Scientist: The target is ENY2, a transcription and mRNA export factor, from Strongyloididae. Its site is mostly helical, with hydrophobic side chains among polar and charged ones.

The target sequence is: MNQLNFKTQEQIKEEYINSGEAEKIKKEVCERLEETGYNDRIRKVCLEYIQKKGINNVSLTELFEDVGKDKRSAIDQNIQNEITKKIREFVENNISQTY

The starting minibinder, 87 residues long, is: MKKKKKKIFDLIKSALEALFEELIESSGGDVSKALSAYFFYISFKKRISSLFGSDPSSSKKSAKEAEDSLPDKAKEKIIKSLIKEAK

Backbone model:
């Protein structure tokens, strides 16, 4: 009924960045991934796959596909849930144009 | 699909893309952080698609679509650095 004007994708991006929300969420993600040792783990997994296949036999697409199937590449579900909630709430609270 | 839910999904994807760009920029050339940003983006994109009823077909296809969102320069930096370190 009162489906007025929804913000565009560009408007949401601008607000996400200009409000400082993007910076807040970025910092949280970086901290959580470093605290759990994910950065080091994913690097090691990628190196293992490259060494197994041989450096001359690896494409980036194939590397990401194979590593993506590895359990060690999984992001902690708690991190995903919390970040998803923050982004969803931001979008839902800002979807309508006030002008 | 309902118009409002599709719009929310599209906007969440835009915010996720901005977050991914921020993560890549803040990596400062650190390959581990760039890789983490990539796999975070893939996982998040899959979760968002699942929650909003846009069913991605398979993990392979979703990973390829997420990879195509990564800037070509970032891809080249990542693979080049990993190959150098694997030597």
């Amino acid at each position: 009924m009162n489906q007025l004007n929804f913000k565009t994708q560009e408007q949401i991006k601008e607000e996400y960045i200009n409000s400082g929300e993007a910076e807040k969420i970025k910092k949280e993600v970086c901290e959580r991934l470093e605290e759990t040792g994910y950065n080091d783990r994913i690097r090691k997994v990628c190196l293992e796959y490259i060494q197994k296949k041989g450096i001359n036999n690896v494409s980036l697409t194939e590397l990401f596909e194979d590593v993506g199937k590895d359990k060690r590449s999984a992001i902690d579900q708690n991190i995903q849930n919390e970040i998803t909630k923050k982004i969803r709430e931001f979008v839902e609270n800002n979807i309508s144009q006030t002008y | 699909m309902k118009k409002k839910k599709k719009k929310i999904f599209d906007l969440i994807k835009s915010a996720l893309e901005a977050l991914f760009e921020e993560l890549i920029e803040s990596s400062g050339g650190d390959v581990s952080k760039a890789l983490s940003a990539y796999f975070f983006y893939i996982s998040f994109k899959k979760r968002i698609s699942s929650l909003f009823g846009s069913d991605p077909s398979s993990s392979k296809k979703s990973a390829k679509e997420a990879e195509d969102s990564l800037p070509d320069k970032a891809k080249e930096k990542i693979i080049k650095s990993l190959i150098k370190e694997a030597k």

Colleague: All structures and binding outcomes here are computed, and none has been measured. Each trial edits the incumbent, the best binder so far.

Scientist: Binder Phe44, in helix 2, touches target Ile83, Thr84 and Ile87. Would F44L be worth keeping?

Colleague: Yes, predicted binding improves, and it is kept. Leucine contacts target Gln80 and Ile83. A smaller hydrophobic side chain may fit more comfortably here.

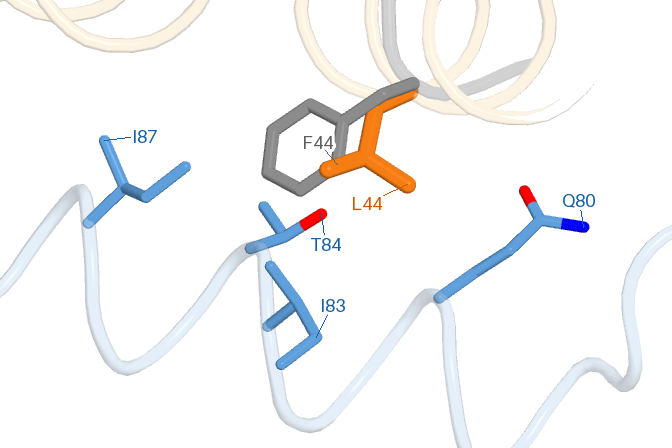
F44L beside target Gln80, Ile83, Thr84 and Ile87, with the old side chain gray, the new orange and target residues blue. Each close-up shows one of several predicted models, with close polar atoms joined by dashes; the text counts only contacts that most of the models share.

Scientist: Binder Ala18, in helix 1, touches target Tyr16. Is A18Q going to bind worse?

Colleague: No, better in the prediction, so it joins the incumbent. Glutamine keeps that contact and reaches target Ile17, probably through its extra length.

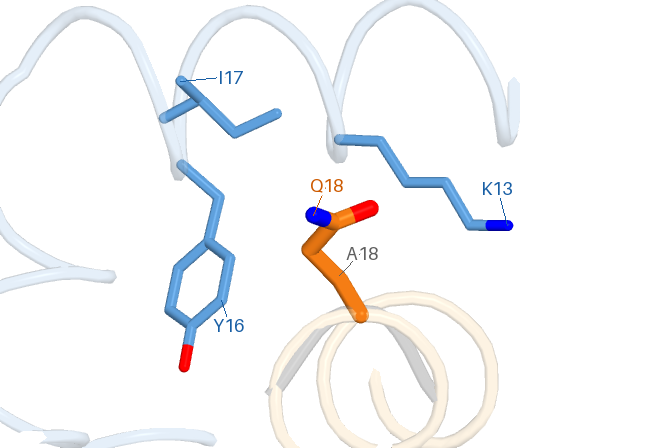
A18Q beside target Lys13, Tyr16 and Ile17.

Scientist: Binder Tyr38, in helix 2, rests against target Phe64. What happens with Y38F?

Colleague: Predicted binding deteriorates, so tyrosine stays. The ring still meets target Phe64, but binder Leu70 no longer does. The hydroxyl may help position nearby residues.

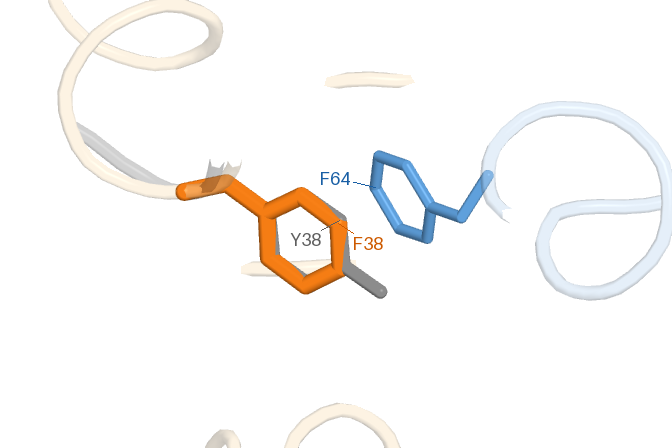
Y38F beside target Phe64.

Scientist: In helix 2, binder Lys33 grazes target Asn39, while binder Phe40 contacts target Val29, Ile75 and Ile83. Does K33Y+F40P improve complementarity?

Colleague: No, modelled binding is far worse, and both are dropped. Tyrosine remains peripheral, while proline meets target Leu33, Tyr38 and Ile75. Proline plausibly distorts the helix and leaves a hydrophobic gap, but neither edit is tested alone.

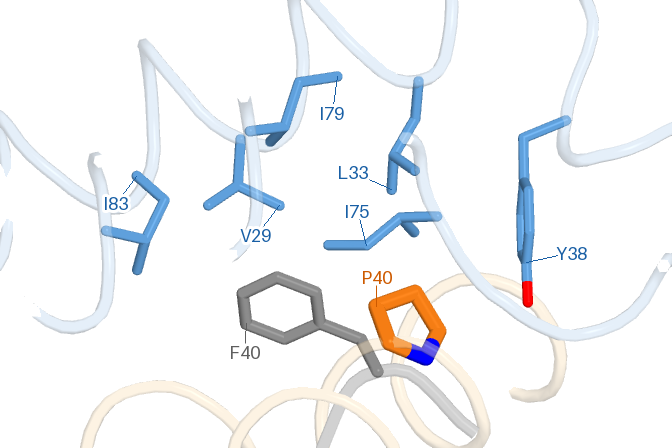
F40P beside target Val29, Leu33, Tyr38, Ile75, Ile79 and Ile83.

Scientist: Binder Ala15, in helix 1, scarcely reaches target Tyr16 and Ile87. Binder Glu67, in helix 3, hydrogen-bonds to target Thr61 and touches Phe64. Would A15L+E67Y be preferred over the incumbent?

Colleague: Yes, it is predicted to bind better, and both carry forward. Leucine nestles among target Ile12, Lys13, Tyr16, Ile87, Phe90 and Val91. Tyrosine gives up the hydrogen bond and lies against target Leu60, Thr61 and Phe64. Both may bury more hydrophobic surface, though their contributions cannot be separated.

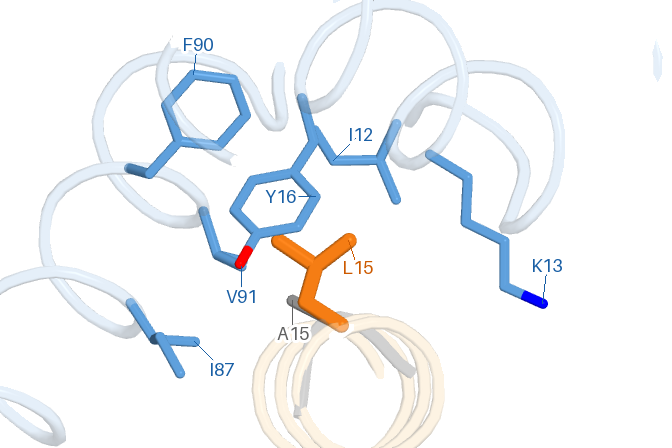
A15L beside target Ile12, Lys13, Tyr16, Ile87, Phe90 and Val91.

Scientist: Binder Glu22, in helix 1, contacts target Lys26. Is E22Q a gain or a loss?

Colleague: Seemingly a wash for predicted binding, so the incumbent stands. Glutamine keeps that contact, suggesting the negative charge contributes little overall.

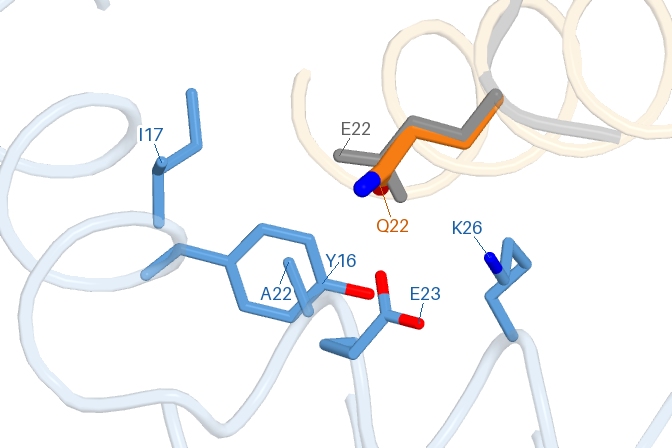
E22Q beside target Tyr16, Ile17, Ala22, Glu23 and Lys26.

Scientist: Binder Asp10, in helix 1, only brushes target Gln9. Would D10Q be worth adopting?

Colleague: Not especially; computed binding barely changes, and aspartate stays. Glutamine makes the same glancing contact, probably because this position is peripheral.

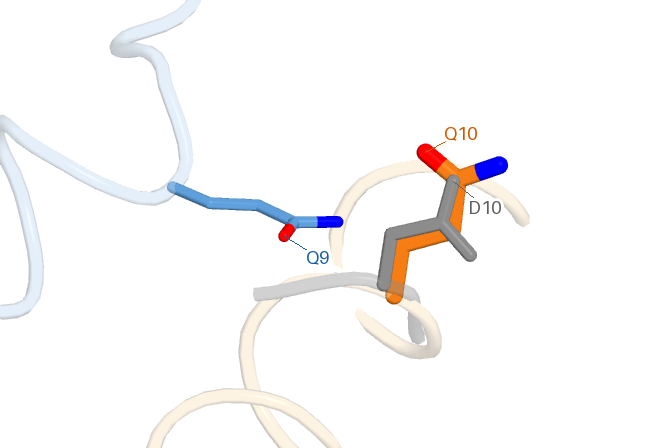
D10Q beside target Gln9.

Scientist: Is D10E, at that same spot near target Gln9, going to bind worse?

Colleague: No, about equally in the prediction, and it is not kept. Glutamate hydrogen-bonds to target Gln9, but an exposed bond may merely replace one with water.

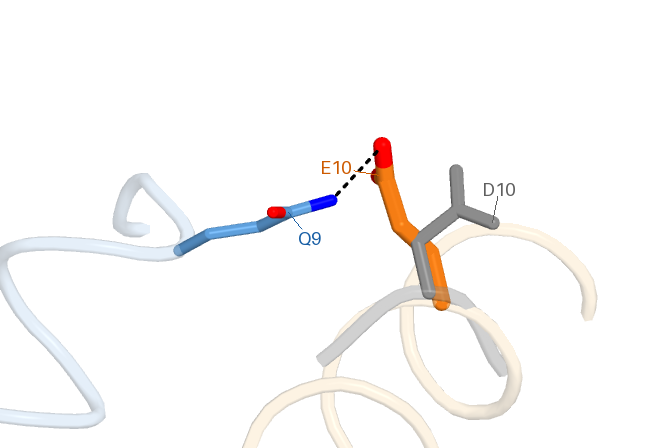
D10E beside target Gln9.

Scientist: Binder Ser32, in helix 2, touches target Asn39 and hydrogen-bonds to target Arg43. What happens with S32G?

Colleague: Binding is expected to deteriorate, so serine stays. Glycine loses the bond and hardly reaches target Asn39, Ile42 or Arg43. That loss, along with glycine's flexibility in a helix, could explain it.

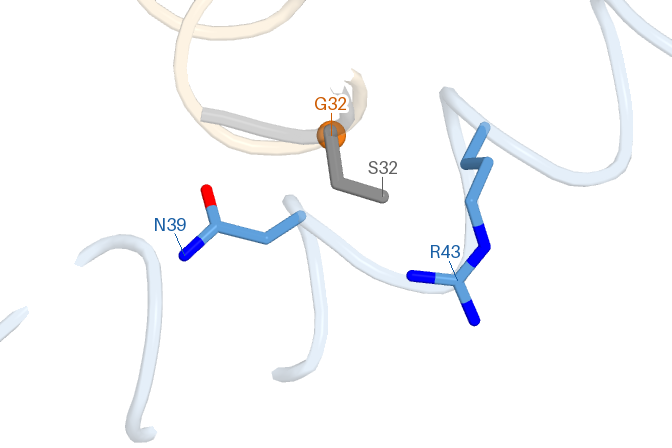
S32G beside target Asn39 and Arg43.

Scientist: Binder Tyr38 now shares target Phe64 with binder Tyr67. Does Y38F improve complementarity in this setting?

Colleague: No, predicted binding worsens again, and it is dropped. Phenylalanine keeps the contact, but binder Ile78 loses its own with target Phe64. This again suggests an indirect role for the hydroxyl.

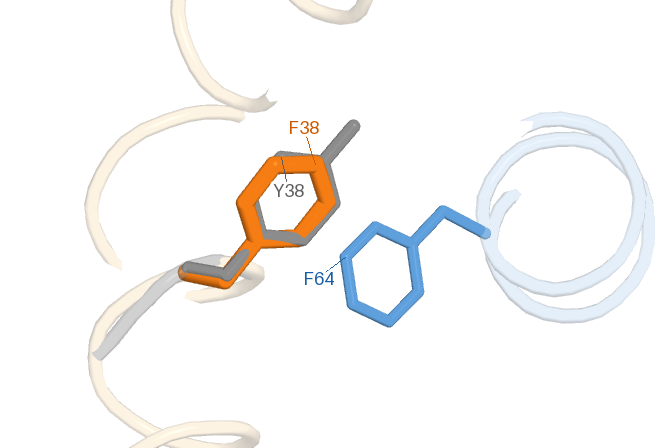
Y38F beside target Phe64.

Scientist: Binder Arg47, in helix 2, touches target Gln80 and hydrogen-bonds to target Asn81. Would R47K be preferred?

Colleague: No; neither is predicted to bind better, so arginine stays. Lysine preserves those interactions, so either long, positive donor seems adequate.

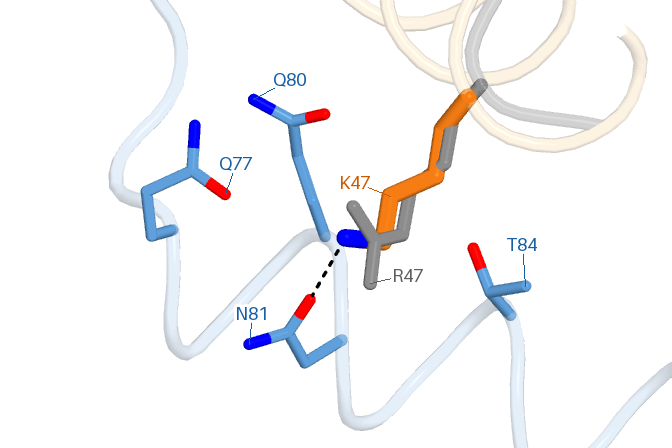
R47K beside target Gln77, Gln80, Asn81 and Thr84.

Scientist: Binder Ile8, in helix 1, lies against target Val91, Glu92 and Ile95. Is I8E a gain or a loss?

Colleague: A large predicted loss, so isoleucine stays. Glutamate keeps those neighbours and forms a salt bridge with target Arg88, but nearby binder residues lose contacts with target Phe6 and Gln9. Repulsion from target Glu92 and placing a charge against hydrophobic residues probably outweigh the bridge.

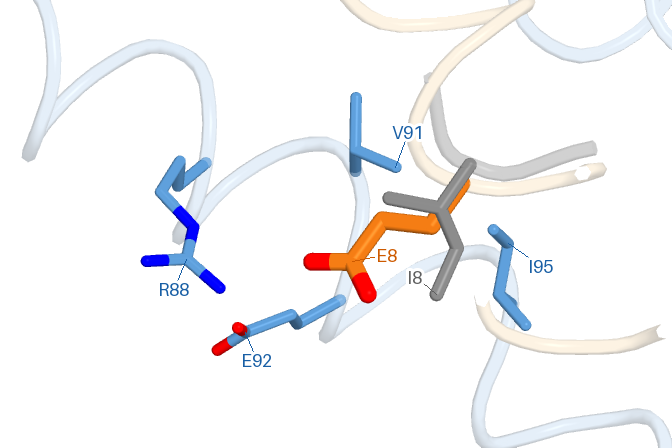
I8E beside target Arg88, Val91, Glu92 and Ile95.

Scientist: Binder Ser43, in helix 2, touches target Ile75. Would S43Y be worth keeping?

Colleague: Not especially; modelled binding barely changes, and serine remains. Tyrosine retains that contact, reaches target Ala74 and hydrogen-bonds to target Ser73. The contacts do not explain the lack of gain.

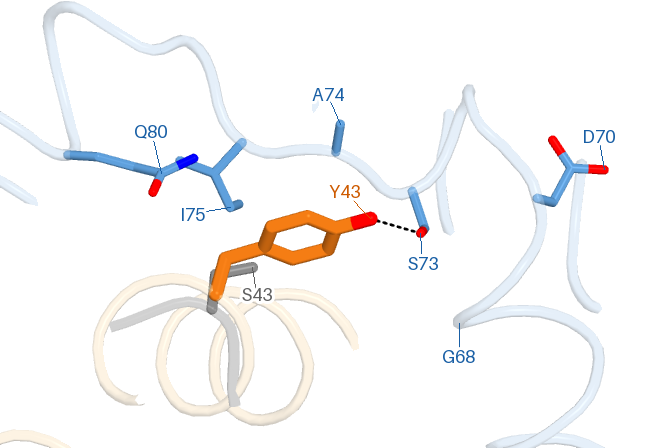
S43Y beside target Gly68, Asp70, Ser73, Ala74, Ile75 and Gln80.

Scientist: Binder Asp10 skims target Gln9, and binder Tyr38 meets target Phe64. Is D10E+Y38F going to bind worse?

Colleague: Yes, worse in the prediction, so neither is kept. Glutamate bonds to target Gln9, and phenylalanine still meets target Phe64. Given the single edits, Y38F is the likely cause.

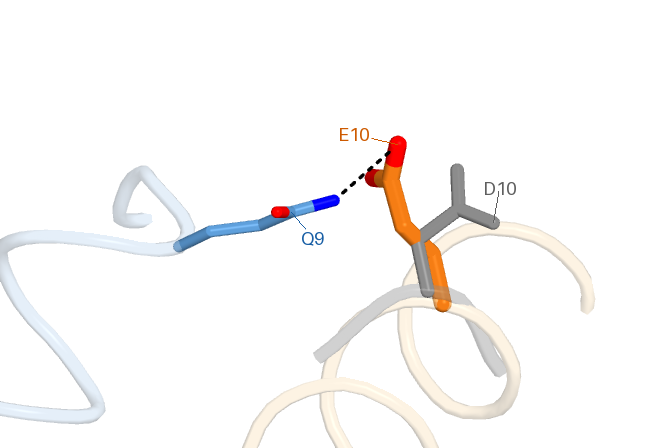
D10E beside target Gln9.

Scientist: Binder Leu11, in helix 1, contacts target Gln9, Ile12, Val91 and Ile95. What happens with L11K?

Colleague: Predicted binding stays about level, and leucine remains. Lysine trades target Ile95 for Thr8 and keeps the rest. Its hydrocarbon stem may stand in for leucine.

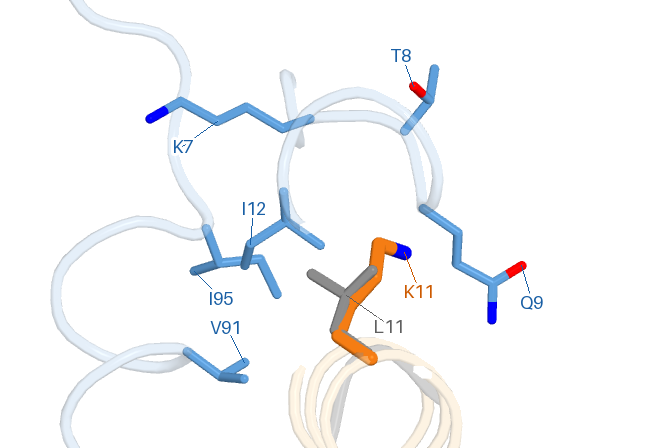
L11K beside target Lys7, Thr8, Gln9, Ile12, Val91 and Ile95.

Scientist: Binder Leu15 sits among target Ile12, Lys13, Tyr16, Ile87, Phe90 and Val91. Does L15I improve complementarity?

Colleague: No, computed binding is essentially unchanged, so leucine stays. Isoleucine loses target Phe90 and Val91 but keeps the others, which may provide enough burial.

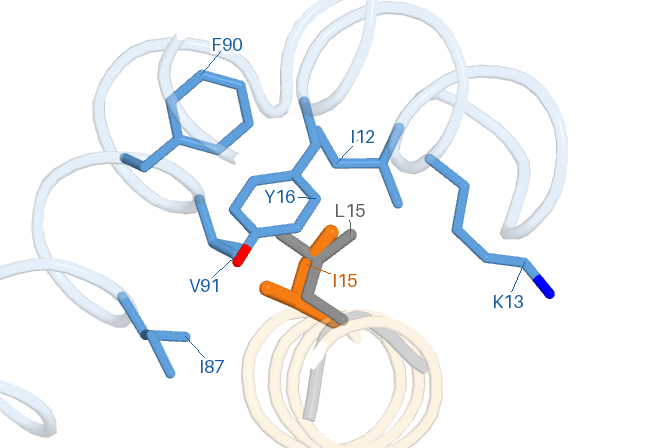
L15I beside target Ile12, Lys13, Tyr16, Ile87, Phe90 and Val91.

Scientist: Which design is best overall?

Colleague: The one carrying A15L+A18Q+F44L+E67Y. It is predicted to bind far better than the start, with a confidently modelled interface.

Its sequence is: MKKKKKKIFDLIKSLLEQLFEELIESSGGDVSKALSAYFFYISLKKRISSLFGSDPSSSKKSAKEAYDSLPDKAKEKIIKSLIKEAK

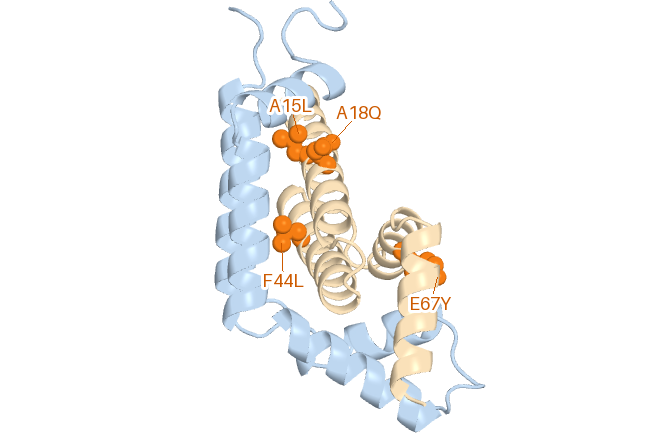
The final complex, with the target pale blue, the binder pale orange and side chains that differ from the start as orange spheres.

Scientist: What does this target want from a binder?

Colleague: The predictions favor well-fitted hydrophobic side chains on intact helices. Binder Ile8 and Leu15 cover the patch around target Val91, with isoleucine also tolerated at 15. Binder Phe40 and Leu44 meet target Ile83, with leucine preferred over phenylalanine at 44. Binder Tyr38 and Tyr67 share target Phe64, although the gains at 15 and 67 are established only as a pair.

Among polar binder residues, they favor glutamine at 18 and a hydrogen-bonding serine at 32. Binder positions 10, 11, 22, 43 and 47 tolerate the substitutions tried without benefit, even where a hydrogen bond is added. The predictions argue against a negative charge at 8, glycine at 32, removing the hydroxyl at 38 and, probably, proline at 40.